The target was a T20D4.11-like domain-containing protein from Caenorhabditis.

Target sequence: MYMNLLIFFGFLVAGSTAKSCIASQGPQAIKCLETFKNVAEAAGNYNLTDPDSTKPTNEVCGKFKRCAPIFACETEPKVTHAVNITILFCDAVGYFTNEFLPCQVKLDSRTTECTRAWDPFPKEIEDKKKMAEIRKEACKNYFGKDNCMREEIIQVCGKESWAGFRKAHLSLNTIIGACDHIDVE

Starting nanobody, numbered sequentially along the chain: EVQLVESGGGVVQPGRSLRLSCAASGFDFGEYSMHWVRQAPGKGLEWIGNILFLDVTFYNPSLKSLVTISRDDSTNTLYLQMNSLRAEDTAIYYCARSRFMFPRKDVFRGLDSWGKGTLVTVSS

Predicted complex (target, then binder):
Amino acid sequence: MYMNLLIFFGFLVAGSTAKSCIASQGPQAIKCLETFKNVAEAAGNYNLTDPDSTKPTNEVCGKFKRCAPIFACETEPKVTHAVNITILFCDAVGYFTNEFLPCQVKLDSRTTECTRAWDPFPKEIEDKKKMAEIRKEACKNYFGKDNCMREEIIQVCGKESWAGFRKAHLSLNTIIGACDHIDVE
Amino acid sequence: EVQLVESGGGVVQPGRSLRLSCAASGFDFGEYSMHWVRQAPGKGLEWIGNILFLDVTFYNPSLKSLVTISRDDSTNTLYLQMNSLRAEDTAIYYCARSRFMFPRKDVFRGLDSWGKGTLVTVSS
């Protein structure tokens, strides 16, 4: 009984011990890799304040999250790392478009120096040395000067909104790797 | 210690092809996104492309028909194949790594380690 069952499974896997469960899933794995590439493209063009950026990103993120379990049996660290980073990005985008949007609308209706000056992802310039200085300052003030974004969000939207906003942005920093640490409660 | 060492540069005639290599050590090569960047004399940095996990690649649209990026995780080596070289392809070519797994329009932001570069001169 077990020998016949092992022969059938061995035949389906081309008679070899599979090193990767992804290879055994063929066309479904190829489709999910295409979805991964689509998320990667969306991440490269992502803009938090632009619905034309966030809505398509959520759509491709939804597709990837539905197929991502295909990779669950893979033990290669590079594959599990890629899947985890992609899910973290998608969770952050989903948070901003589904949970934080009401708070963002309230924040946008205010005129404060903190929200106007807040720029954790400064525009890239050609001068490498000057860009490094700009990034260092942006990391120091990731949530605004003296963490003023924390106080603004708590005051306008409450502490739960701040907790979610902080978590989503720390996830984005993990993906980008631009800041060694971000020190805020 | 993280090290990235480019090789394969030199003088090449226009119209020829050239393959550059980048030997990586001191980190888990398969866990990083790898990039090629170039800088022509007197000009700024130009991103050529990257390669992610599972050999997914992204290219600068202006260069995508001219270049191919590949990686060999068994030898921790990144490759850049360049075809139909022209005088304007004369540059220092760098390999670099990033933690982020995605292309970005501000790609230089996440490049945390760079090689010293290899010079390619396309003689006219």

Every structure and binding outcome here was predicted by a model, and none was measured in the lab.

## Variant 1: Position 53

With F to P at position 53, the predicted verdict for binding was a large improvement. In the binder's CDR2, phenylalanine had rested against target A82, whereas proline only grazed target F36, K78 and A82. The benefit may have come through its neighbor, since binder L54 now reached target F36 and A82, as though removing the bulky ring had made room. This variant became the running best.

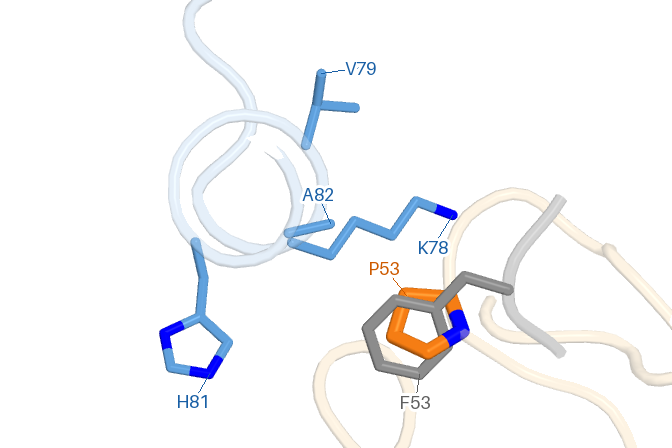
F to P at position 53, with the old side chain gray, the new one orange, and target K78, V79, H81 and A82 blue. Throughout, dashed lines are the polar contacts of just the one model drawn; only those that persist from model to model count as bonds in the text.

## Variant 2: Positions 100 and 102

The variant with F to W at position 100 and F to R at position 102 was predicted to bind far less tightly than the running best. In CDR3, F102 had occupied a largely nonpolar target patch including A40, A43, T86 and F89. Arginine made only glancing contacts, the binder shifted, and W100 settled against target F36, I85 and T86. A charge probably suited that patch poorly, though neither substitution was tested alone.

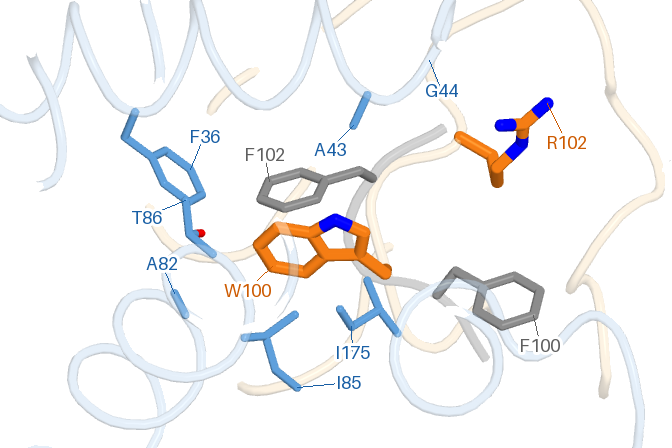
F to W at position 100 and F to R at position 102, poses overlaid, near target F36, A43, I85 and T86.

## Variant 3: Position 54

L to Y at position 54 was expected to weaken the complex. The CDR2 leucine had nestled among target L33, F36, V79 and A82. Tyrosine traded F36 and A82 for target I22, F71 and V83 and hydrogen-bonded to the V79 backbone, while binder D73 lost its salt bridge to target K78. The longer reach apparently did not repay the disruption, and leucine stayed.

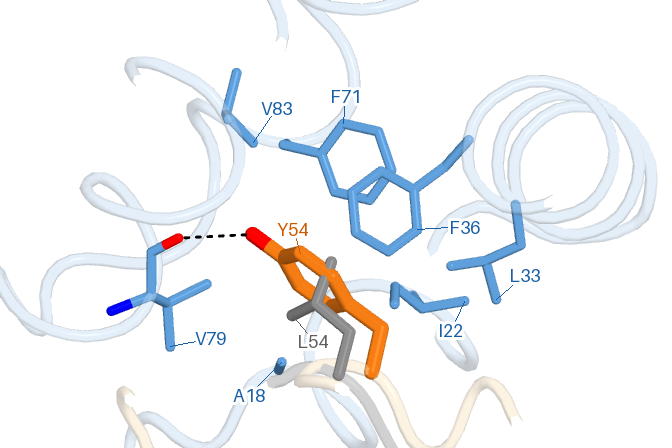
L to Y at position 54, among target I22, L33, F36, F71, V79 and V83.

## Variant 4: Position 52

After L to T at position 52, the binder showed a large loss in predicted affinity. Both side chains touched target F36 from CDR2, and elsewhere binder E31 lost contact with target H81. These contacts hardly explained so large a drop, although the smaller, more polar threonine may have covered the aromatic ring less well.

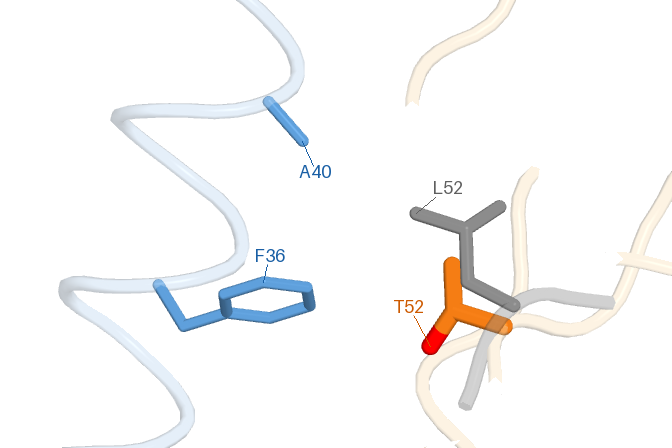
L to T at position 52, beside target F36 and A40.

## Variant 5: Position 57

For T to A at position 57, the computed verdict was essentially no change. This CDR2 residue had hydrogen-bonded to target K37 through its backbone. Alanine merely brushed K37, while binder D55 picked up target I7. The threonine side chain seemed dispensable, but the running best retained it.

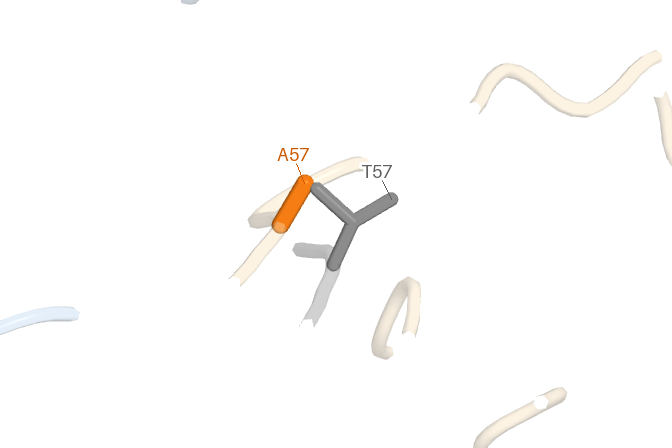
T to A at position 57, with no target residue near enough to draw.

## Variant 6: Positions 31 and 104

The variant combining E to Y at position 31 and R to S at position 104 was predicted to bind more tightly than the running best. In CDR1, tyrosine kept glutamate's contacts with target K78 and H81 and added P77, a plausible partner for an aromatic ring. In CDR3, serine gave up arginine's contact with target I176 and its hydrogen bond to the A43 backbone, just skimming G44. Neither substitution could be credited alone, and both were carried forward.

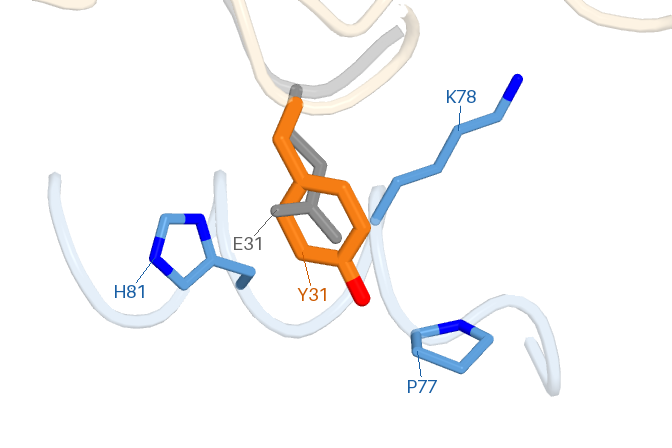
E to Y at position 31, against target P77, K78 and H81.

## Variant 7: Position 99

R to N at position 99 was expected to loosen the complex. The CDR3 arginine had formed a salt bridge with target D180, whereas asparagine found no lasting partner, probably because it lacked both reach and charge. Binder D106 also ended up near the similarly negative target E124. Arginine stayed.

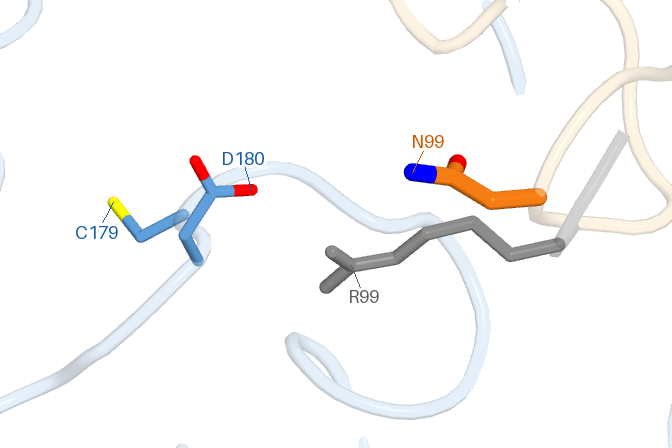
R to N at position 99, near target C179 and D180.

## Variant 8: Position 110

After G to Y at position 110, the binder gained predicted affinity over the running best. Glycine had made no consistent contact, but tyrosine gave CDR3 a ring to lay against target I176. The binder shifted, and its R99 switched salt bridges from target D180 to E124, also meeting I176 and approaching the positive R135. Both the added nonpolar surface and the rearrangement may have helped. This became the running best.

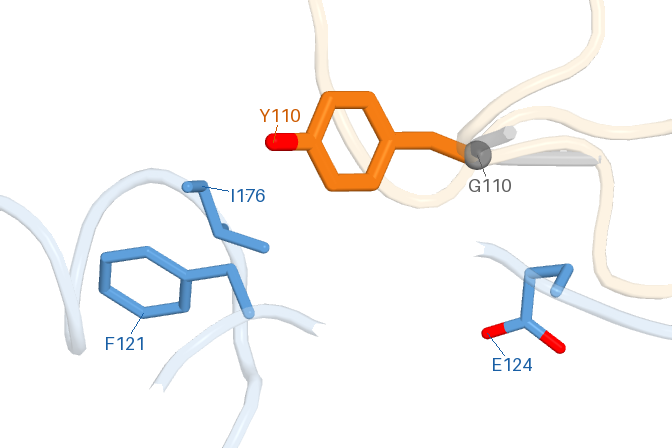
G to Y at position 110, poses overlaid, with target F121, E124 and I176.

## Variant 9: Position 111

With L to T at position 111, the verdict for modelled binding was little or no change. Either side chain only grazed target E124, suggesting that this CDR3 position was peripheral. Binder R99 stopped resting against target I176, at no evident cost. The substitution was not kept.

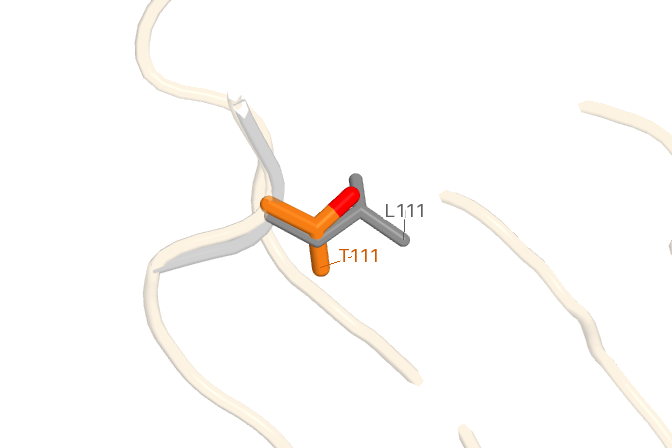
L to T at position 111, with no target residue close enough to show.

## Variant 10: Positions 99 and 104

With R to P at position 99 and S to K at position 104, the modelled complex was far less tight than the running best. Proline forfeited arginine's salt bridge to target E124 and its hydrogen bonds to the I176 and G177 backbones. Lysine lay against target G44 and made a backbone hydrogen bond to it. As the binder moved, its F100 left target I175 and I176 for F36, A82 and I85. Losing arginine's bonds was a likely cause, though the pairing left that uncertain.

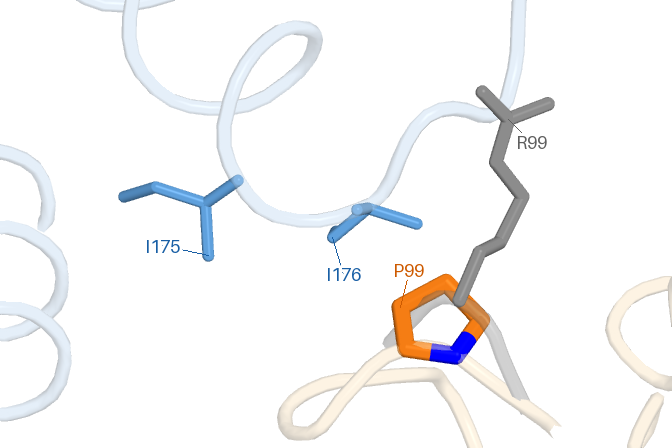
R to P at position 99, poses overlaid, beside target I175 and I176.

## Variant 11: Positions 31 and 58

Together, Y to F at position 31 and F to Y at position 58 were expected to weaken the complex greatly. Binder F31 kept the same target neighbors. In CDR2, Y58 gained a hydrogen bond to the target K37 backbone but lost A40. Binder T57 lost its own bond to K37, and binder D106 its salt bridge to target K123. The new hydroxyl may have disturbed a close fit, but the two effects could not be separated.

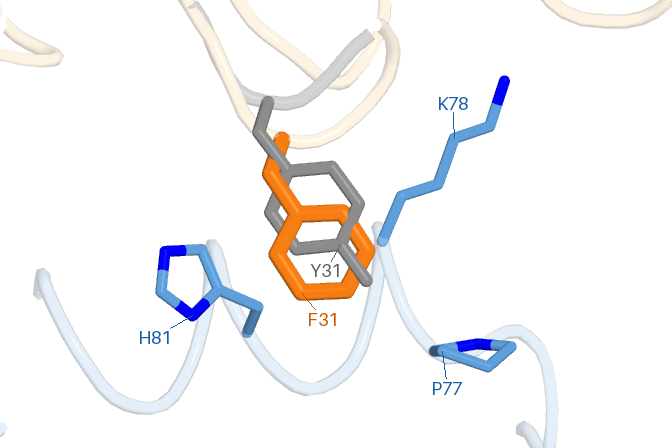
Y to F at position 31, against target P77, K78 and H81.

## Variant 12: Position 103

After P to S at position 103, predicted affinity fell far below the running best. Proline had sat against target A40, while serine met G44 instead. The binder repositioned, separating its L52 from target F36 and moving its R99 salt bridge from target E124 to D180. Proline's rigid ring probably helped hold CDR3 in shape.

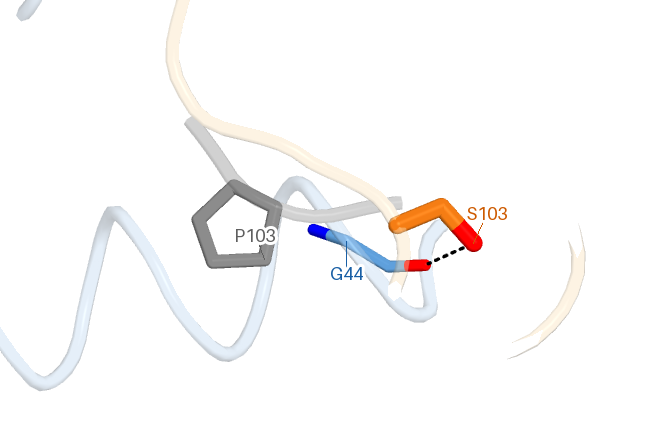
P to S at position 103, poses overlaid, next to target G44.

## Variant 13: Position 102

For F to I at position 102, the predicted verdict was severe impairment. Phenylalanine had spanned target A40, A43, T86 and F89, but isoleucine scarcely reached G44. The pose changed, again costing binder L52 its contact with target F36. Being hydrophobic was apparently not enough here, and the patch seemed to need a broad, flat ring.

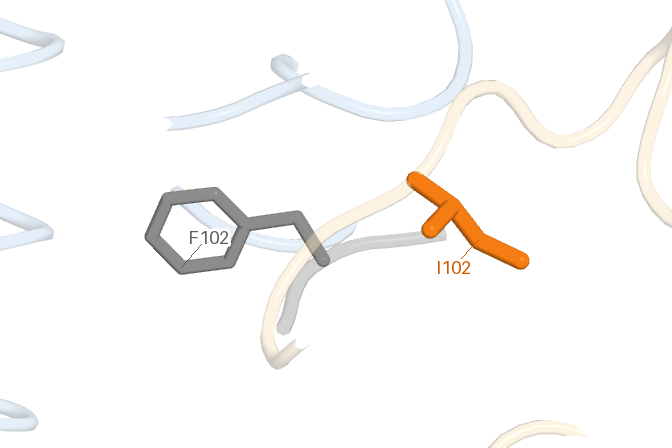
F to I at position 102, poses overlaid, with no target residue in drawing range.

## Variant 14: Position 99

The variant with R to H at position 99 was predicted to bind much less tightly than the running best. Histidine touched target G177 but reproduced neither arginine's salt bridge nor its hydrogen bonds. In the altered pose, binder D106 and R109 also lost their salt bridges to target K123 and D119, respectively. Like asparagine, histidine was probably too short and insufficiently charged.

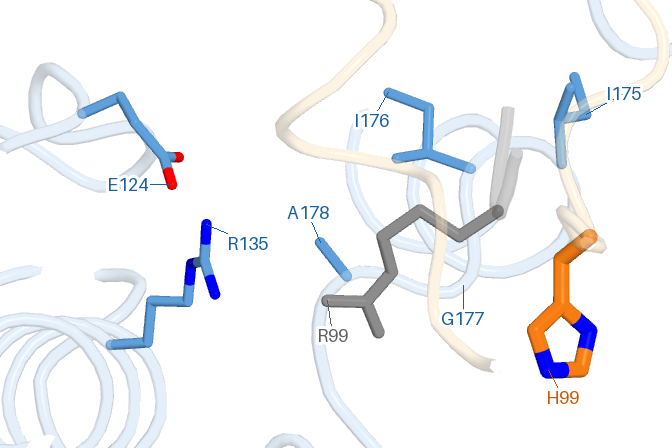
R to H at position 99, near target E124, R135, I176 and G177.

## Variant 15: Position 110

Y to F at position 110 was expected to leave the complex about as strong as before. Phenylalanine still lay against target I176 and added F121, while binder T57 lost its backbone hydrogen bond to target K37. This suggested that the ring mattered more than the hydroxyl. The running best kept tyrosine.

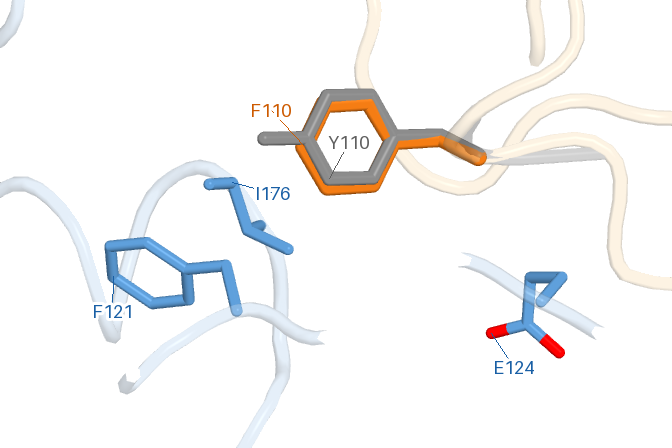
Y to F at position 110, with target F121, E124 and I176.

## Variant 16: Positions 99 and 101

After R to P at position 99 and M to F at position 101, the binder showed a steep loss in computed affinity. Proline touched target I176 without any of arginine's polar bonds. Methionine had covered target F36, A82 and I85, but in the shifted pose F101 took up the patch that binder F102 held in the running best, and binder F100 moved into methionine's former place. CDR3 seemed to have slipped out of register, though neither substitution could be blamed alone.

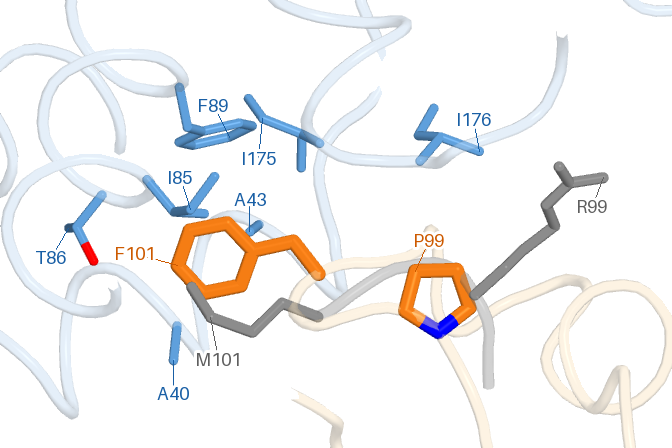
R to P at position 99 and M to F at position 101, with target A40, A43, T86, F89 and I176.

## The overall best and what the predictions favored

Variant 8 was the overall best, with far better predicted binding than the start. It carried F to P at position 53, E to Y at position 31, R to S at position 104 and G to Y at position 110.

Final sequence: EVQLVESGGGVVQPGRSLRLSCAASGFDFGYYSMHWVRQAPGKGLEWIGNILPLDVTFYNPSLKSLVTISRDDSTNTLYLQMNSLRAEDTAIYYCARSRFMFPSKDVFRYLDSWGKGTLVTVSS

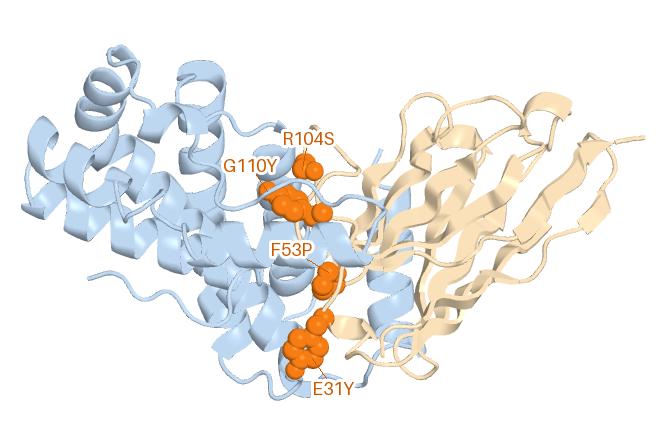
The final complex, with the target pale blue, the binder pale orange and side chains that differ from the start as orange spheres.

The predictions favored closely fitted nonpolar side chains against the target's helices. In CDR2, that meant leucines at 52 and 54 around target F36, with a compact proline between them. In CDR3, it meant phenylalanine at 102 against target A40, A43, T86 and F89, proline at 103, and either tyrosine or phenylalanine at 110 against target I176. Binder Y31, F58, F100 and M101 also lined the interface, but were only ever substituted in pairs.

Among polar contacts, the predictions favored a long, positive arginine at 99, able to reach a target acid and nearby backbone. The side chains at binder positions 57 and 111 appeared more forgiving. The choices to avoid were shortening residue 99, removing the ring at 102 or 103, putting a small polar residue at 52, and placing bulky aromatics at 53 or 54.